Mutations in a nanobody designed against a UrcA family protein

The target was a UrcA family protein from Burkholderiales, possibly a single domain of it: MTSSLPAAASCLILLGLGACASEPPAPSVGMGVMVKLAQPSVDPTAIATLVSDTTARPARYVSATSAAWHAVTVACRGPADCELALRRLREDTTHFEAVQRDERKRIVSP

Starting nanobody (both chains numbered sequentially): EVQLVESGGGLVQAGGSLRLSCVASGIISDDLFMAWYRQPPGNERDWVATIDRVTLTYADSVKGRFTVSRDNAKNTLYLQMNSLEPEDTATYYCWDVDRDIWGQGTLVTVSS

Backbone model:
Amino acid sequence: MTSSLPAAASCLILLGLGACASEPPAPSVGMGVMVKLAQPSVDPTAIATLVSDTTARPARYVSATSAAWHAVTVACRGPADCELALRRLREDTTHFEAVQRDERKRIVSP
Amino acid sequence: EVQLVESGGGLVQAGGSLRLSCVASGIISDDLFMAWYRQPPGNERDWVATIDRVTLTYADSVKGRFTVSRDNAKNTLYLQMNSLEPEDTATYYCWDVDRDIWGQGTLVTVSS
Repeated sequence: MTSSLPAAASCLILLGLGACASEPPAPSVGMGVMVKLAQPSVDPTAIATLVSDTTARPARYVSATSAAWHAVTVACRGPADCELALRRLREDTTHFEAVQRDERKRIVSP
Repeated sequence: EVQLVESGGGLVQAGGSLRLSCVASGIISDDLFMAWYRQPPGNERDWVATIDRVTLTYADSVKGRFTVSRDNAKNTLYLQMNSLEPEDTATYYCWDVDRDIWGQGTLVTVSS
């Protein structure tokens, strides 16, 4: 199922190879999320794997915030990308019973 | 300042193998959160694999064929790519997520 979209061929025709080599902007925004799993788990690897699979993005397990909730960081590039990642998590009701974006403000350390 | 340099790319026939390296010029942190991405010609960068402390995760398209590992003494992240397919042709990048630093990439071309 790899028939490419015509857009890839169009890019090569219109821009040439050199233009496609420009360095894309690097994202700087990570997104904290809190997830409640449909199948309870306490295994950080399993939880990070589920989040990464669902979002197609790197994910890092942070901590259990309660018996049922887990904090995870998702590496996403900017507000629109992070909203897409969050939507994918919320739509994946097979693996996630609940998903909240973690927007808690932190008290500045001394 | 940390800088990342990828290497090991090249031309390989379908079914072949390559190992990519990502060497960090600075100390890799204990909270390692790094990823491999790839950018096929004319397309956007796609996530390939993640390494964090002890967790390794892979995109479905590479699962079972690609393996990430690290050598902390050498500040080096590796991507072992086996059973390569023409669809794996891309520039491969490593990304230090916490520092938001990318390498310059290494080109992998898989011929059919």

All structures and changes in binding described here were predicted by computation, and none was observed experimentally.

Variant 1. With the starting design as the parent, F33R and Y58M sharply lowered predicted affinity. Binder F33, in CDR1, had lain against target P58, A59 and R60, whereas binder Y58, in CDR2, only grazed target D53. The variant could not be placed reliably on the target, so its contacts were unknown. Arginine may have been unfavorable because it replaced a flat, nonpolar ring with a positive charge near target R60.

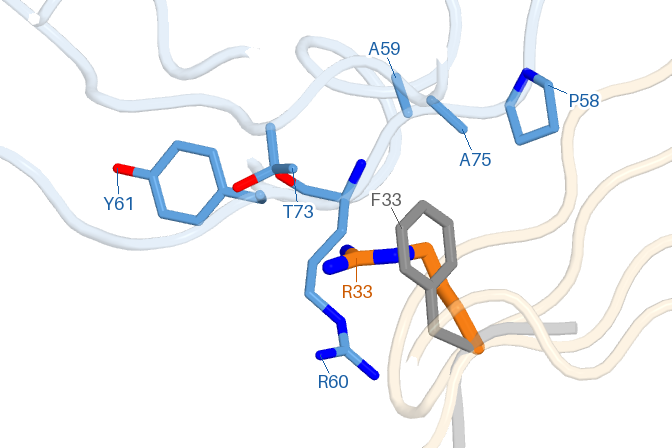
F33R overlaid on the parent's pose near target P58, A59 and R60, with the old side chain in gray, the new one in orange and target residues in blue. Each close-up shows one of several predicted models, with close polar atoms joined by dashes; some don't hold up in repeat predictions, and the text doesn't count them.

Variant 2. Adding D31N and F33M to the parent was expected to make binding much weaker. Binder D31, in CDR1, had formed a backbone hydrogen bond to target R60, which asparagine could in principle retain. Methionine kept position 33 hydrophobic but lacked the ring that had covered target P58. No dependable pose emerged, and either the lost ring or the lost negative charge could have been responsible.

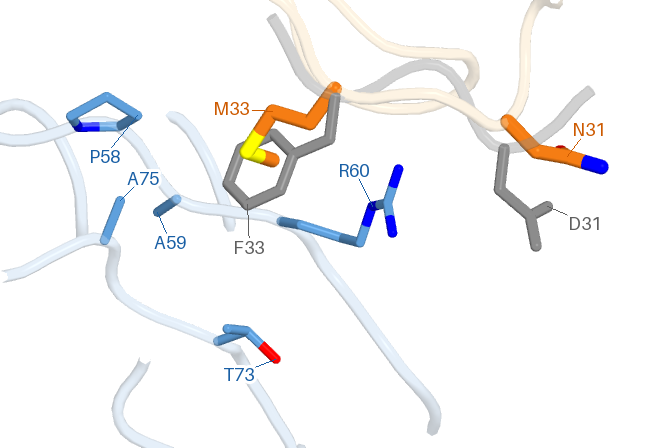
F33M and D31N superimposed on the parent's pose, with target P58, A59 and R60.

Variant 3. After T55A and D100Y, modelled binding deteriorated markedly. Binder T55, in CDR2, had rested on target T45 in a helix, and binder D100, in CDR3, had only brushed target A26. The new binding geometry was uncertain. Alanine may have been too small to maintain the helix contact, while tyrosine replaced a small acidic group with a bulky neutral one.

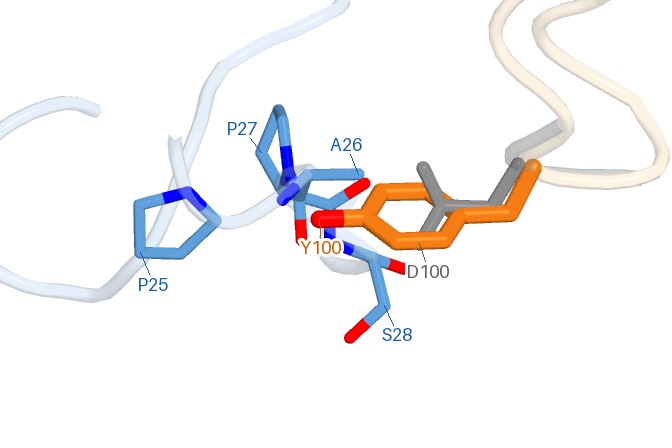
D100Y overlaid on the parent's pose, beside target P25, A26, P27 and S28.

Variant 4. Relative to the parent, T50E and T55N greatly reduced computed affinity and left the pose in doubt. These CDR2 threonines had contacted target P58 and T45, respectively. Glutamate probably suited the nonpolar proline ring poorly, since a charged group is costly to bury without a partner. Asparagine also removed the branched shape and methyl group at position 55.

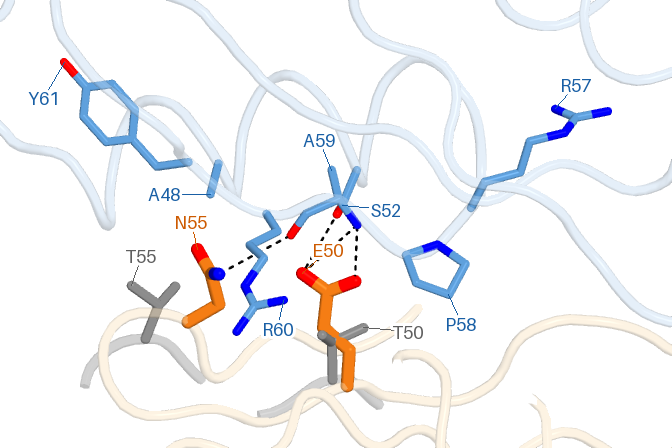
T50E and T55N, shown with target S52, R57, P58, A59 and R60.

Variant 5. Introducing D52Q and T57L was predicted to weaken binding substantially. In CDR2, binder D52 had lain against target R60 and formed a salt bridge with it, while binder T57 met target T49 in a helix. Neutral glutamine could not preserve that charge pairing, a plausible cause of the decline. Without a trustworthy pose, however, crowding by the larger leucine could not be excluded.

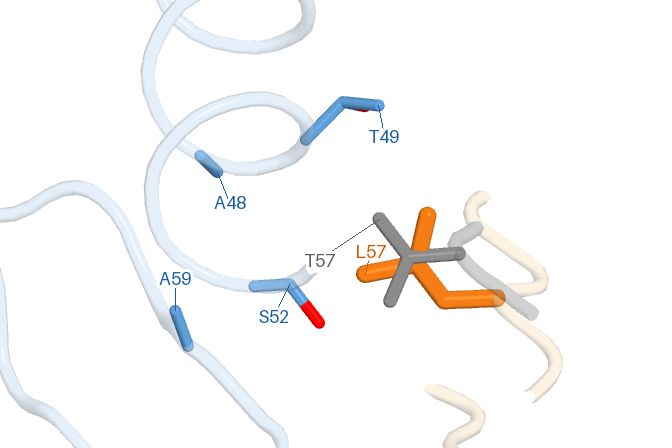
T57L beside target A48, T49, S52 and A59.

Variant 6. With T50K and T57N, predicted binding worsened. The binder threonines replaced here had touched target P58 and T49, and their replacements could not be located with confidence. Lysine, like glutamate before it, brought a long, charged side chain to the proline contact. This suggested that the site disfavored charge of either sign, although the change at position 57 may have contributed.

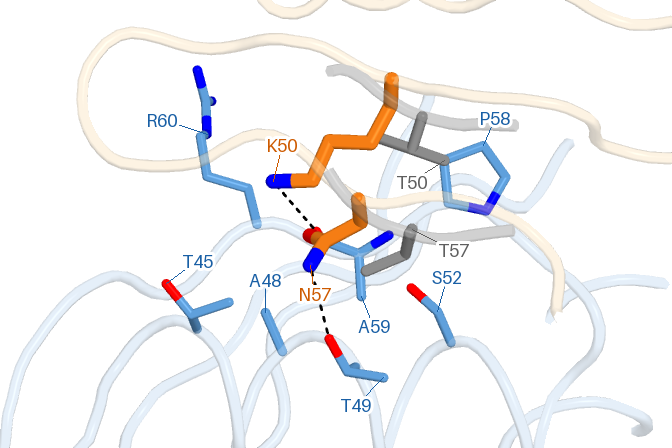
T57N and T50K with target T49, S52, P58 and R60.

Variant 7. Against the parent baseline, L56G and D100E lowered modelled affinity. Binder L56, in CDR2, had made no persistent contact with the target, and binder D100 only a marginal one with target A26. These contacts did not explain the loss, and the variant's pose was unresolved. Glycine might have acted indirectly by making CDR2 more flexible.

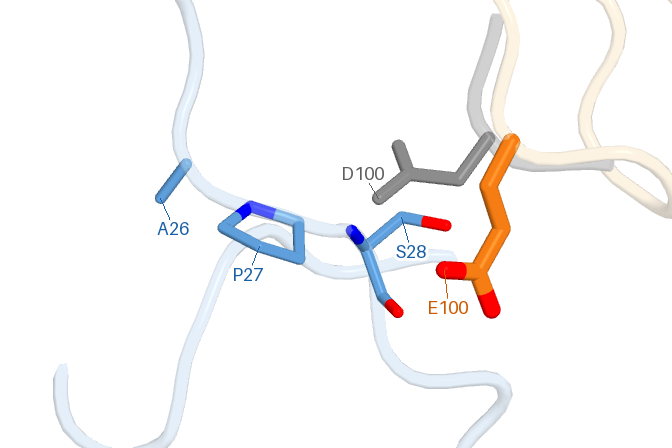
D100E near target A26, P27 and S28.

Variant 8. Adding D52N and D100V was expected to weaken binding greatly, and no reliable complex was obtained. Asparagine is close to aspartate in size but uncharged, so binder position 52 could no longer form its salt bridge with target R60. Together with variant 5, this hinted that the charge mattered. Valine removed another negative charge, at the binder position near target A26.

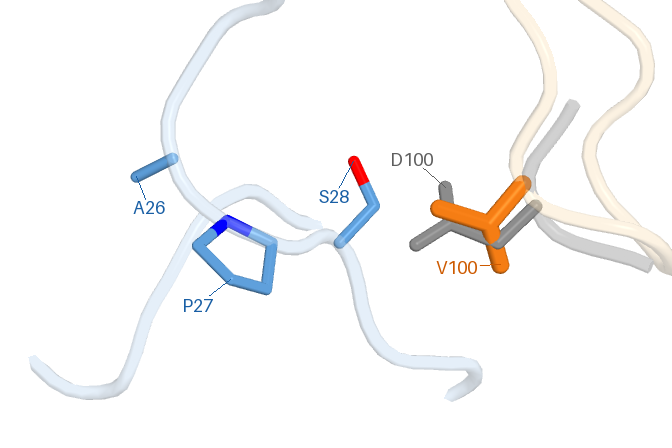
D100V alongside target A26, P27 and S28.

Variant 9. Following T50D and Y58H, computed binding declined. Binder T50 had contacted target P58, and binder Y58 had skimmed target D53. Although the new arrangement was uncertain, aspartate's result suggested that even a short charged side chain was unwelcome beside the proline. Histidine retained a smaller, more polar ring at position 58, and its effect could not be separated.

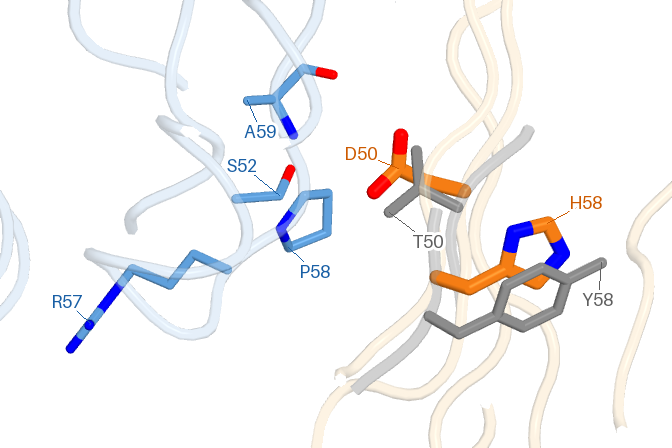
T50D and Y58H with target S52, R57, P58 and A59.

Variant 10. Compared with the parent, L32I and F33Y in CDR1 raised predicted affinity, and this variant became the new parent. Binder Y33 still lay against target P58 and R60, though no longer A59. Binder I32 only grazed target R60, where L32 had made a backbone hydrogen bond. The backbone bond from binder D31 to target R60 and the contact of binder A35 with target P58 also disappeared.

These losses did not account for the gain. In the new parent, however, binder D31 formed a salt bridge with target R60, while binder D100 contacted target V29 and paired with target R77. Keeping an aromatic ring at position 33 may have allowed a favorable adjustment, but neither mutation was tested alone.

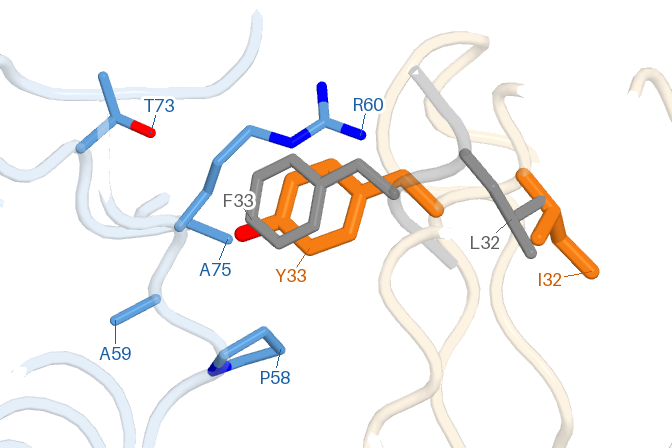
F33Y and L32I beside target P58, A59, R60, T73 and A75.

Variant 11. Adding D52Q and D100W to the new parent was predicted to make binding far weaker. Binder D52 and D100 had formed salt bridges with target R60 and R77, respectively, and neither replacement carried the necessary charge. The variant had no well-defined pose. Losing both pairings was a likely explanation, possibly compounded by the bulk of tryptophan near target V29.

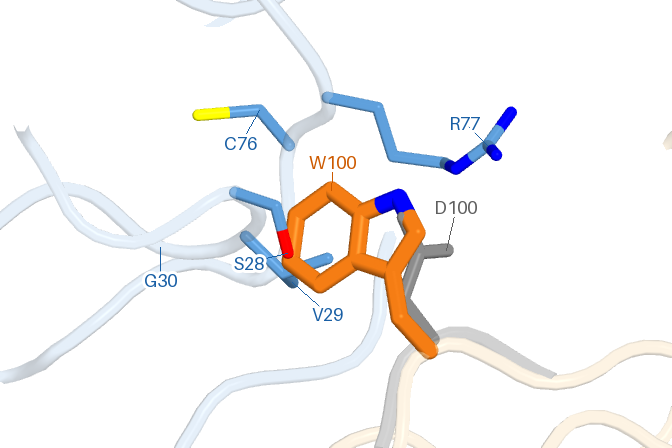
D100W superimposed on the parent's pose, with target S28, V29 and R77.

Variant 12. After Y33M and V97I, modelled binding deteriorated sharply. Binder Y33 had covered target P58 and R60, while binder V97, in CDR3, had only lightly touched target V29 and A75. The new contacts could not be established. As in variant 2, flexible methionine may have been a poor substitute for a rigid ring, though the added bulk of isoleucine could also have mattered.

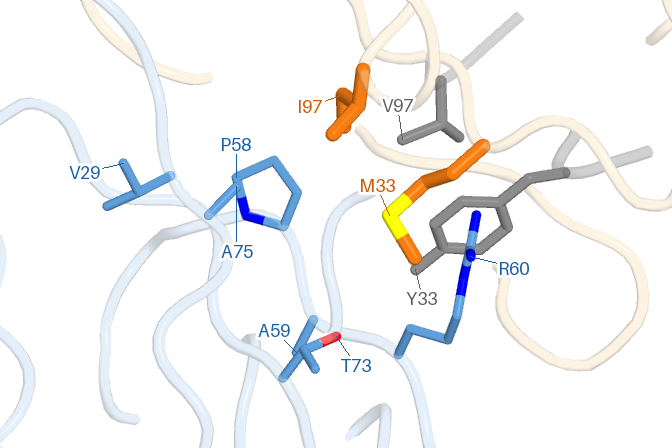
Y33M and V97I with target V29, P58, R60 and A75.

Variant 13. Relative to the parent, Y58A and D100E strongly reduced computed affinity and gave no credible pose. Glutamate preserved the charge that binder D100 had presented to target R77, but its extra length may have misplaced it. Binder Y58 had made little contact with target D53. Because variants with methionine, histidine or alanine there all fared worse, the tyrosine might instead have supported the binder's own structure.

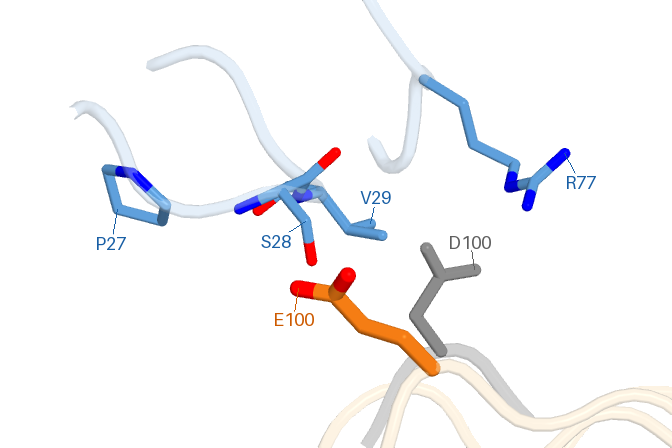
D100E overlaid on the parent's pose near target V29 and R77.

Variant 14. Introducing D31Q and T55L was expected to weaken binding considerably. Glutamine removed the charge with which binder D31 had paired with target R60, and leucine enlarged the binder residue resting on target T45. The pose was again indeterminate. Variants with alanine, asparagine and leucine at position 55 had all declined, consistent with a preference for threonine, although each carried a second mutation.

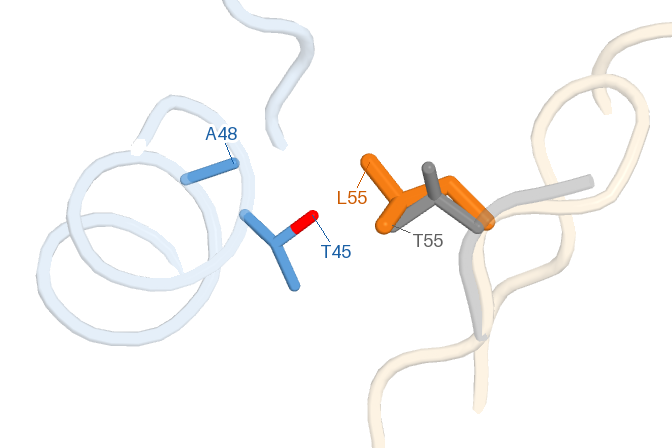
T55L laid over the parent's pose, beside target T45 and A48.

Variant 15. With T50V and D100N, predicted binding fell steeply, and the binder could not be positioned with certainty. Both mutations roughly conserved shape. Valine removed the hydroxyl of binder T50 beside target P58, and asparagine removed the charge that had paired binder D100 with target R77. The lost salt bridge may have sufficed, but position 50 might also have needed threonine's particular combination of small size and polarity.

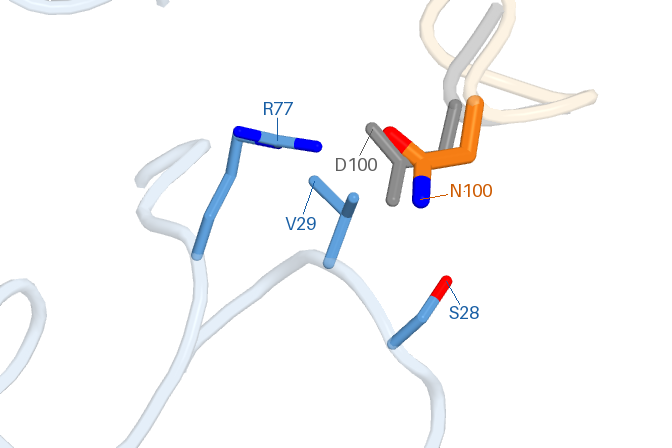
D100N superimposed on the parent's pose, with target S28, V29 and R77.

Variant 16. With the parent as the baseline, Y33W and V97I greatly raised modelled affinity, and both were retained. Binder W33 kept the contacts with target P58 and R60 and also reached A59, T73 and A75. Binder I97 packed against target P58 and A75, where valine had only brushed V29 and A75. Binder I32 gained a backbone hydrogen bond to target R60.

The larger indole ring probably covered this patch of target strands and loops more completely. Variant 12 differed only in having methionine at position 33, so tryptophan was clearly favored over methionine. The separate contribution of V97I remained unknown.

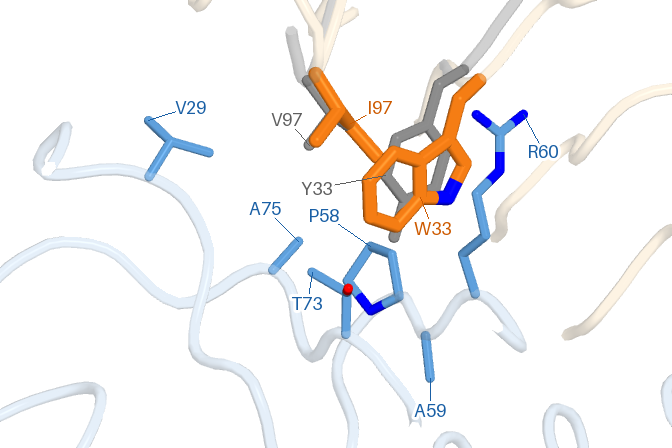
Y33W and V97I with target V29, P58, A59, R60, T73 and A75.

Variant 16 was the best design overall, carrying L32I, F33W and V97I relative to the start. Its predicted binding was far better than that of the starting design, and its interface was modelled with moderate confidence.

Final sequence: EVQLVESGGGLVQAGGSLRLSCVASGIISDDIWMAWYRQPPGNERDWVATIDRVTLTYADSVKGRFTVSRDNAKNTLYLQMNSLEPEDTATYYCWDIDRDIWGQGTLVTVSS

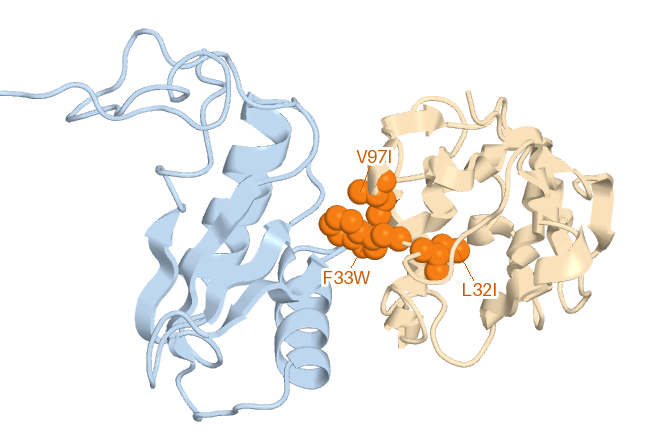
The final complex, with the target in pale blue, the binder in pale orange and side chains that differ from the start as orange spheres.

The predictions favored a binder that surrounded target P58 and A75 with aromatic and hydrophobic side chains. A large ring at binder position 33 was the best-supported preference, with tryptophan in the best design. Binder Y37, W47, T50 and I97 also enclosed target P58, while binder W95 covered target V29, A75 and R77, and binder W102 lay against R77.

Around this core, the predictions favored aspartates facing the target's arginines: binder D31, D52 and D98 at R60, and binder D100 at R77. The backbone of binder I32 also bonded to target R60. On the helical side, binder T55 contacted target T45 and binder K63 paired with target D53. Like charges remained close together, with binder R53 near target R60 and binder D60 near target D53, but neither position was varied.

The predictions disfavored nonaromatic replacements at binder position 33, neutralizing D31, D52 or D100, lengthening D100, and replacing T50, T55, L56, T57 or Y58 with the residues tried. Because every variant carried paired mutations, these position-specific preferences remained inferences.